User: How can a helical binder cover the exposed nonpolar side chains of phosphomevalonate dehydratase small subunit while also accommodating the hydroxyls and charges among them?

Target: MIECRNISKGKAEGELIVSDEAISFLGGVDPETGVVIDPNHELKGQSIKDKILFIPGGKGSTVGSYVIFQMMKNNTAPKAIICLKAEPIIATGAIMSDIPMVDSPSSVEELVNGQMVEVDSDNGKIEIL

Starting binder: NFEEFYKELEKELKKILKNNGFKVKDYQFEELFELYIVLYFMMPDRLAESDESEEEVYKKFEKKFVEVVKFVLRINQ

Predicted structure:
Amino acid sequence: MIECRNISKGKAEGELIVSDEAISFLGGVDPETGVVIDPNHELKGQSIKDKILFIPGGKGSTVGSYVIFQMMKNNTAPKAIICLKAEPIIATGAIMSDIPMVDSPSSVEELVNGQMVEVDSDNGKIEIL
Amino acid sequence: NFEEFYKELEKELKKILKNNGFKVKDYQFEELFELYIVLYFMMPDRLAESDESEEEVYKKFEKKFVEVVKFVLRINQ
Repeated sequence: MIECRNISKGKAEGELIVSDEAISFLGGVDPETGVVIDPNHELKGQSIKDKILFIPGGKGSTVGSYVIFQMMKNNTAPKAIICLKAEPIIATGAIMSDIPMVDSPSSVEELVNGQMVEVDSDNGKIEIL
Repeated sequence: NFEEFYKELEKELKKILKNNGFKVKDYQFEELFELYIVLYFMMPDRLAESDESEEEVYKKFEKKFVEVVKFVLRINQ
């Protein structure tokens, strides 16, 4: 059981998709597909749709919050987001889109790509499943 | 005109902050205003897709934006 900080309420479980590179949602993710399209991002060509997304944070324009909102409307958003440190762009997008989000996990070594987890933002926990 | 539009948005943000008892520093207000402008442009899509009244949609928007304000204040403390 990993402790974390509540950013956007809710609970979700799914498969982790992990990167140590921040994502710019405006220009870096296609909101119609959930596919990372930034040519320089290690996740290029992979979809974050319905995954538990673990990244250090977001970057780029505040318009990225609106891109996350578009993803929710298109059913291409991640099920939940884990950040090292939440930043306003991603946090705003998650809150406005009802996507569960946490940051500051007490341990990161178990949060590996492909691992099944449950994010419980309401109780500030991540469970390895 | 854009200047009058932005003055109205600024006034609305100040009202939300005051009504909810938030006290913010100038740089926090500037950050919140940028976020508010972006979220405000979400409203036509929300209104077009909702069965709810305009008043209910706006209430939900304000409630969610209050959560954004709480987040910003935690980052800057």

Advisor: The starting binder lays its second and third helices across the site, covering target F69, P88, T92, I95 and M96, with target K73 and D98 at the edges. All structures here are models, and the binding outcomes are predicted from them, not measured.

User: What does L35->R/L39->M do to the binder?

Advisor: The two designs are level by the score, so the start remains the current lead. In the second helix, binder 35 leaves target T62 and T92 for P88, while methionine covers target T92 and M96 as leucine does. Binder D45 loses its hydrogen bond to target Y66, with no evident net cost.

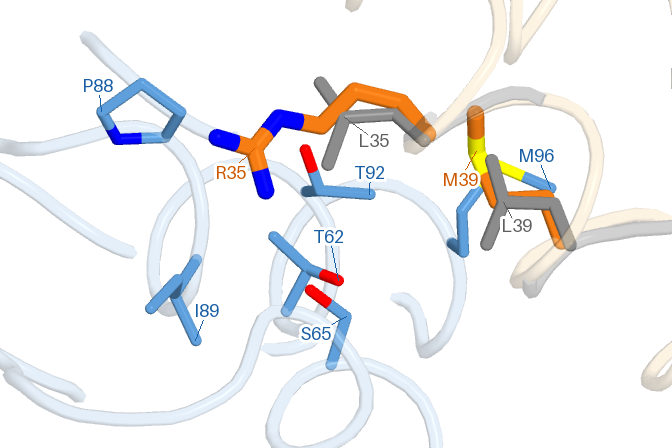
L35->R/L39->M near target T62, P88, T92 and M96, with old side chains gray, new ones orange and target residues blue. Here and below, any dashes link polar atoms that lie close in one sampled model; the discussion ignores those that don't recur across predictions.

User: And V38->N/L39->I/D45->V?

Advisor: This is superior by the score and becomes the current lead. Asparagine replaces nonpolar contact with hydrogen bonds to the side chain and backbone of target T62, and isoleucine stays on target T92 and M96. Valine gives up aspartate's bonds to target Y66 and K73 but rests against F69 and K73. No single substitution can take the credit.

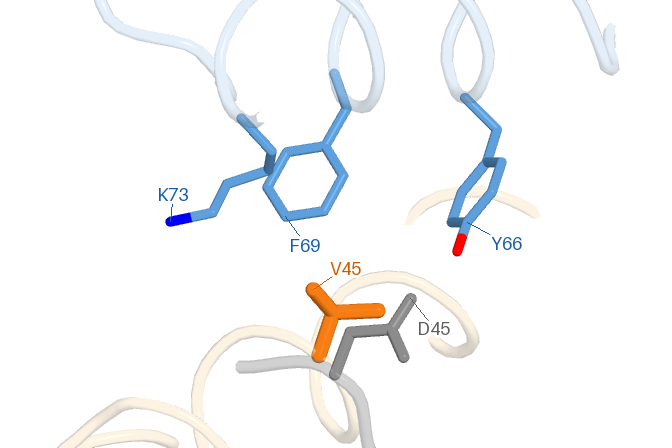
D45->V beside target Y66, F69 and K73.

User: How does I39->F/F41->G/E67->R compare?

Advisor: It is far inferior by the score and is dropped. Phenylalanine reaches additionally to target S65 and F69, but binder M42 loses target S65 and M96, which suggests crowding. Glycine removes a faint contact with target Y66 and may weaken the helix. Arginine, in the third helix, approaches the likewise positive target K9.

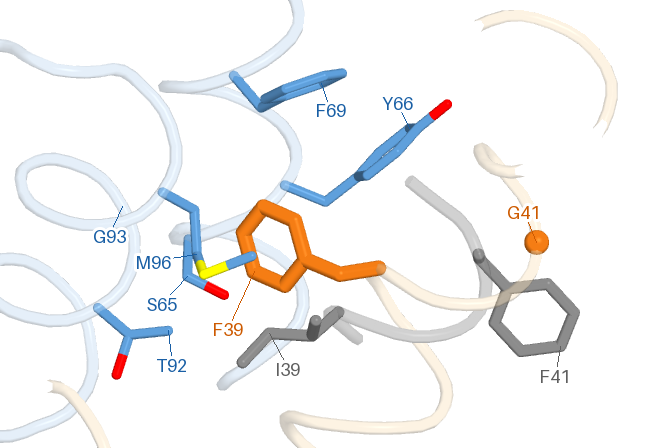
I39->F/F41->G near target S65, Y66, F69, T92 and M96.

User: What about R46->E?

Advisor: By the score it is far superior, and it takes over as the current lead. Arginine lies against target F69 and hydrogen-bonds to the target M96 backbone, whereas glutamate forms a salt bridge with target K73. Binder F61 now reaches target F69, and binder K64 bonds to the M96 backbone. Glutamate probably both complements the lysine and frees room for these neighbors.

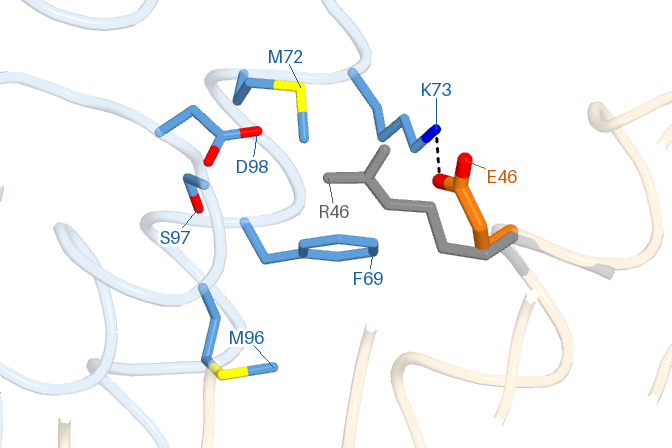
R46->E with target F69, K73 and M96.

User: Does L35->Q change anything?

Advisor: The score is essentially unchanged, and leucine stays. Glutamine trades contact with target P88 for hydrogen bonds to target S65 and T92, while binder N38 loses its bond to the target T62 side chain. The gains and losses may simply cancel.

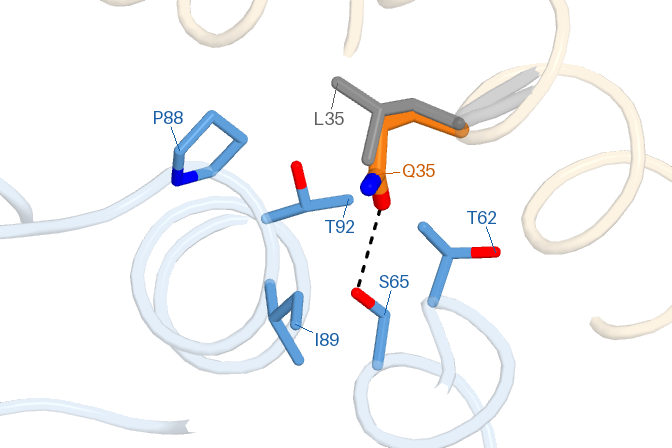
L35->Q among target S65, P88 and T92.

User: And L35->I/I39->F/F41->I?

Advisor: That combination is far inferior by the score, so the current lead stands. Binder 35 shifts from target P88 to T92, binder 39 keeps only target M96, and binder 41 settles against target Y66. Binder N38 loses a bond to target T62, and binder F61 leaves target F69. Phenylalanine at 39 again accompanies a large loss, making its bulk a suspect, though it is never tested alone.

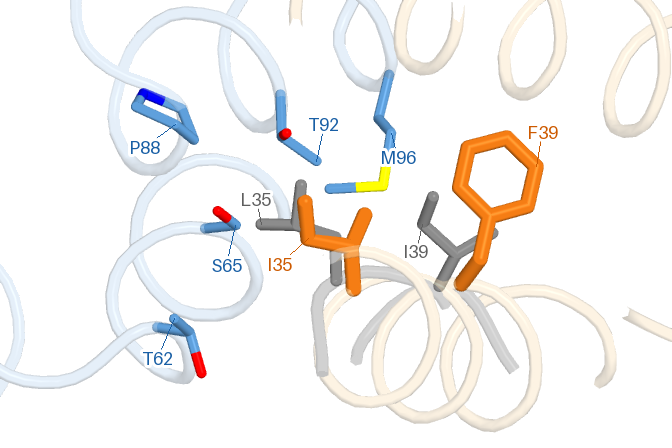
L35->I/I39->F near target P88, T92 and M96.

User: What follows from E34->R/E46->S?

Advisor: The pair is inferior by the score and is set aside. Arginine only grazes target T62, against which glutamate rests. Serine, short and uncharged, loses the salt bridge to target K73, and binder K64 loses its backbone hydrogen bond. This fits a preference for an acid at 46, although the arginine may contribute.

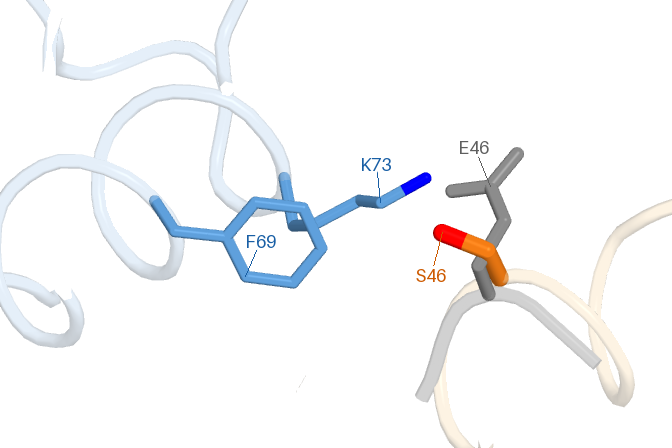
E46->S beside target F69 and K73.

User: How does V68->R fare?

Advisor: Far inferior by the score, it is discarded. Valine sits in the third helix against target T92 and I95. With arginine, the model cannot place the binder reliably, so its contacts are unknown. A long, charged side chain probably cannot fit this snug, largely nonpolar spot.

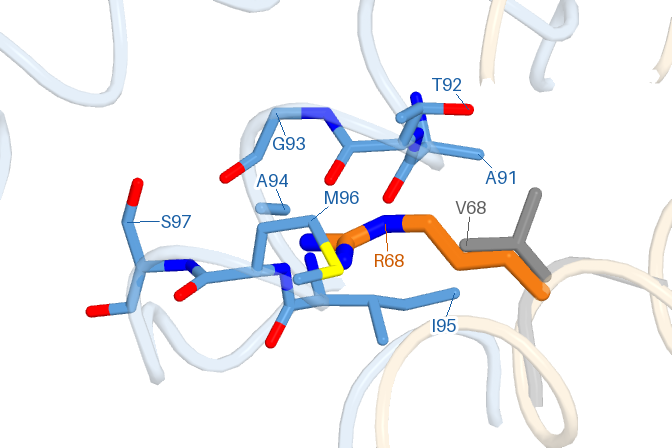
V68->R laid onto the earlier design's pose, near target T92, I95 and M96.

User: And V68->I?

Advisor: It ties by the score, so valine is retained. Isoleucine keeps target T92 and I95 and adds M96, while binder F61 loses target F69. There seems to be room for one more carbon, but no net reward.

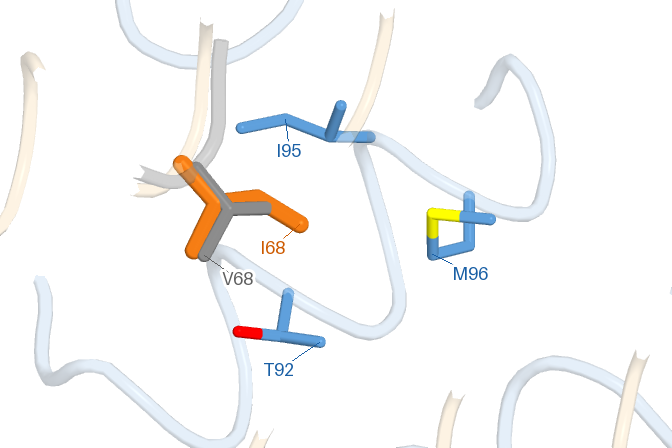
V68->I with target T92, I95 and M96.

User: What does Q77->W do at the binder's C-terminus?

Advisor: The score hardly moves, and the current lead is kept. Glutamine touches target R5, whereas tryptophan finds no lasting partner. This terminal contact appears dispensable.

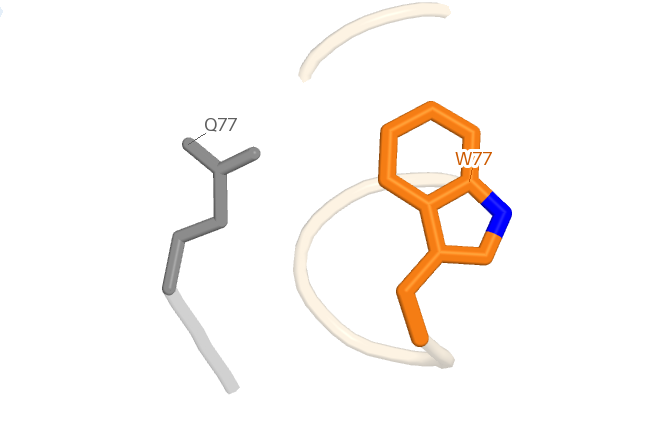
Q77->W, with the old binder laid onto the new pose and no target residue close enough to draw.

User: And E34->Y/I39->V/F71->L?

Advisor: These come out even by the score and are not carried forward. Tyrosine leaves target T62, and valine retains only target M96. In the third helix, leucine keeps target I7 and A91 and trades A86, E87 and P88 for I95. Binder N38 loses a bond to target T62, but new contacts from binder L35, N38 and V45 to target I89, S65 and Y66, respectively, may compensate.

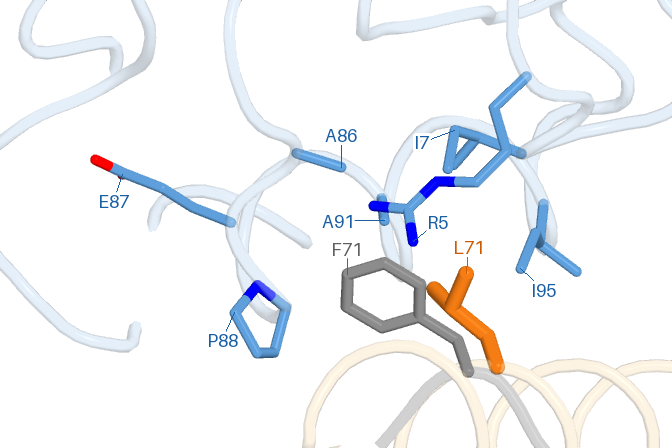
F71->L near target I7, P88, A91 and I95.

User: What happens with E34->I/L35->F/F71->Y?

Advisor: The result is far inferior by the score and is not kept. Isoleucine stays on target T62, and phenylalanine spreads from target P88 onto T62, I89 and T92. Tyrosine keeps the old ring's contacts and adds hydrogen bonds to the backbone of target A86 and E87. Binder N38 loses a bond to target T62, but that also happens in tied designs, so the contacts do not explain the drop.

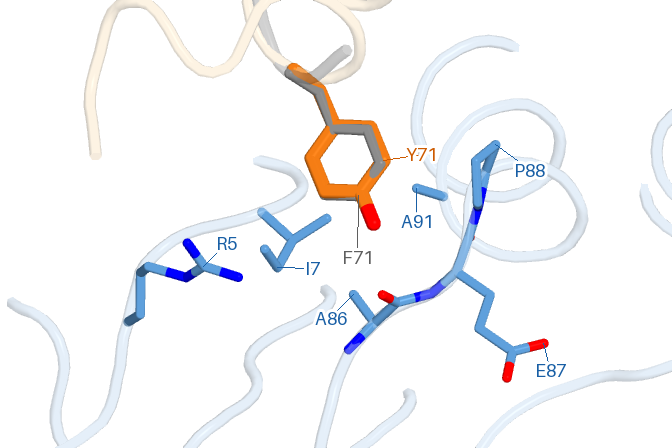
F71->Y near target I7, A86, E87, P88 and A91.

User: How about E31->T/E34->D/K64->E?

Advisor: By the score this is far inferior, leaving the current lead in place. Threonine makes fuller contact with target P88, and aspartate slips back from target T62. At binder 64, glutamate still touches target M96 but loses lysine's backbone hydrogen bond and its salt bridge to target D98, facing that acid with a like charge. Repulsion is a plausible cause, though it is not isolated.

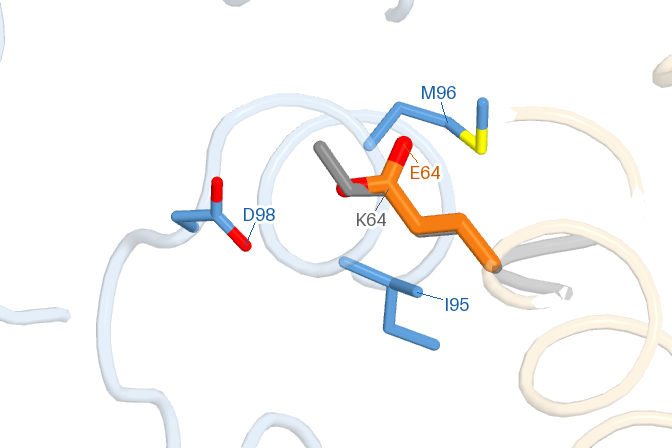
K64->E beside target M96 and D98.

User: And E67->K?

Advisor: It is neither superior nor inferior by the score, and glutamate stays. Both side chains rest on target I95, and lysine brings a positive charge near target K9. That charge seems tolerated, so the earlier arginine here need not be what hurts its design.

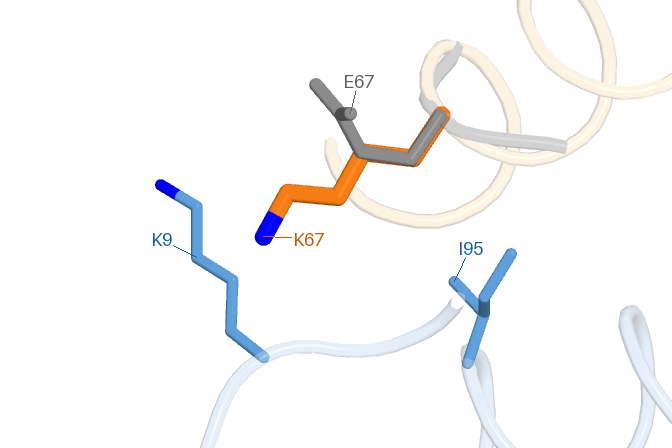
E67->K with target K9 and I95.

User: What comes of F41->A/V69->I?

Advisor: The pair is superior by the score and becomes the current lead. Alanine fits against target Y66, which phenylalanine only brushes, while binder 69 has no persistent target contact before or after. Alanine favors helices, and isoleucine may improve the binder's own packing, but their effects cannot be separated.

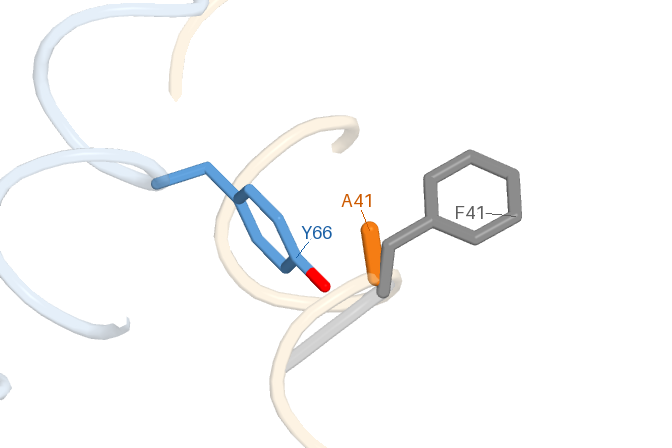
F41->A beside target Y66.

User: And Q28->T/P44->K?

Advisor: This step is superior by the score and gives the new current lead. Neither position, both in the second helix, holds a contact with the target before or after, and binder V45 loses target K73, so contacts do not account for the gain. Removing proline, which lacks a backbone NH, may steady the helix.

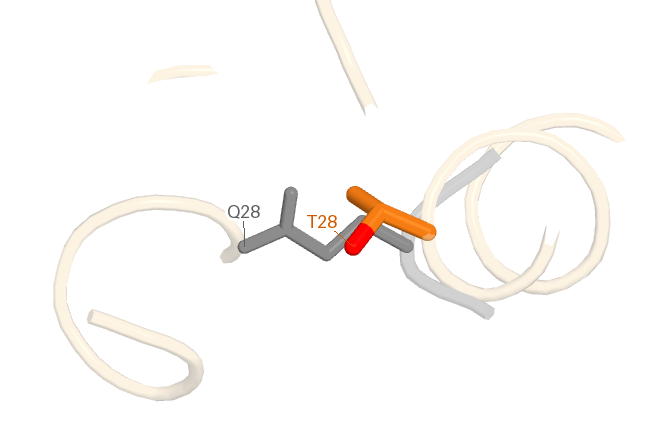
Q28->T, with no target residue close enough to draw.

User: Which design is best overall?

Advisor: That one, which carries Q28->T/V38->N/L39->I/F41->A/P44->K/D45->V/R46->E/V69->I. It is far superior to the start by the score, and its interface is modeled with confidence.

Final binder: NFEEFYKELEKELKKILKNNGFKVKDYTFEELFELYINIYAMMKVELAESDESEEEVYKKFEKKFVEVIKFVLRINQ

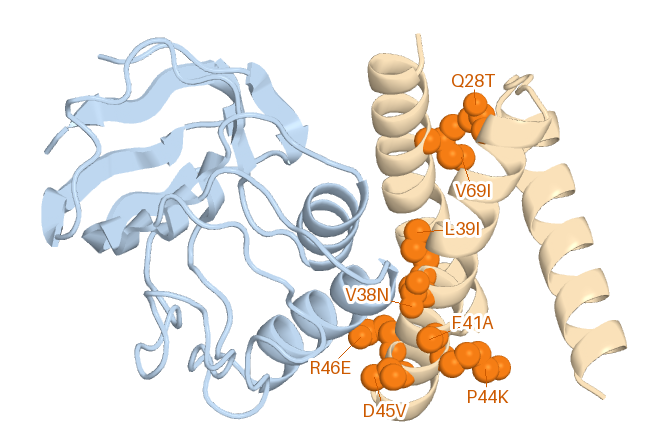
The whole final complex, with the target pale blue, the binder pale orange and side chains that differ from the start as orange spheres.

User: What does this target want from a binder?

Advisor: The predictions favor a nonpolar center flanked by matching charges. Binder I39, M42, V45, F61 and V68 cover the patch formed by target Y66, F69, T92, I95 and M96, with medium aliphatic side chains suiting 39 and 68. Binder L35, F71 and I75 gather around target P88, although glutamine at 35 is tolerated, as is leucine at 71 in combination.

At the edges, the clearest predicted gain is glutamate at binder 46, which joins binder E49 in pairing with target K73. Lysine at binder 64 complements target D98. Asparagine at binder 38, bonded to target T62, and alanine at 41, against target Y66, belong to favored combinations.

The predictions argue against arginine at binder 68 or 46 and, less certainly because other substitutions accompany them, against phenylalanine at 39, an acid at 64, and phenylalanine at 35 together with tyrosine at 71. Extra contacts alone do not ensure stronger predicted binding.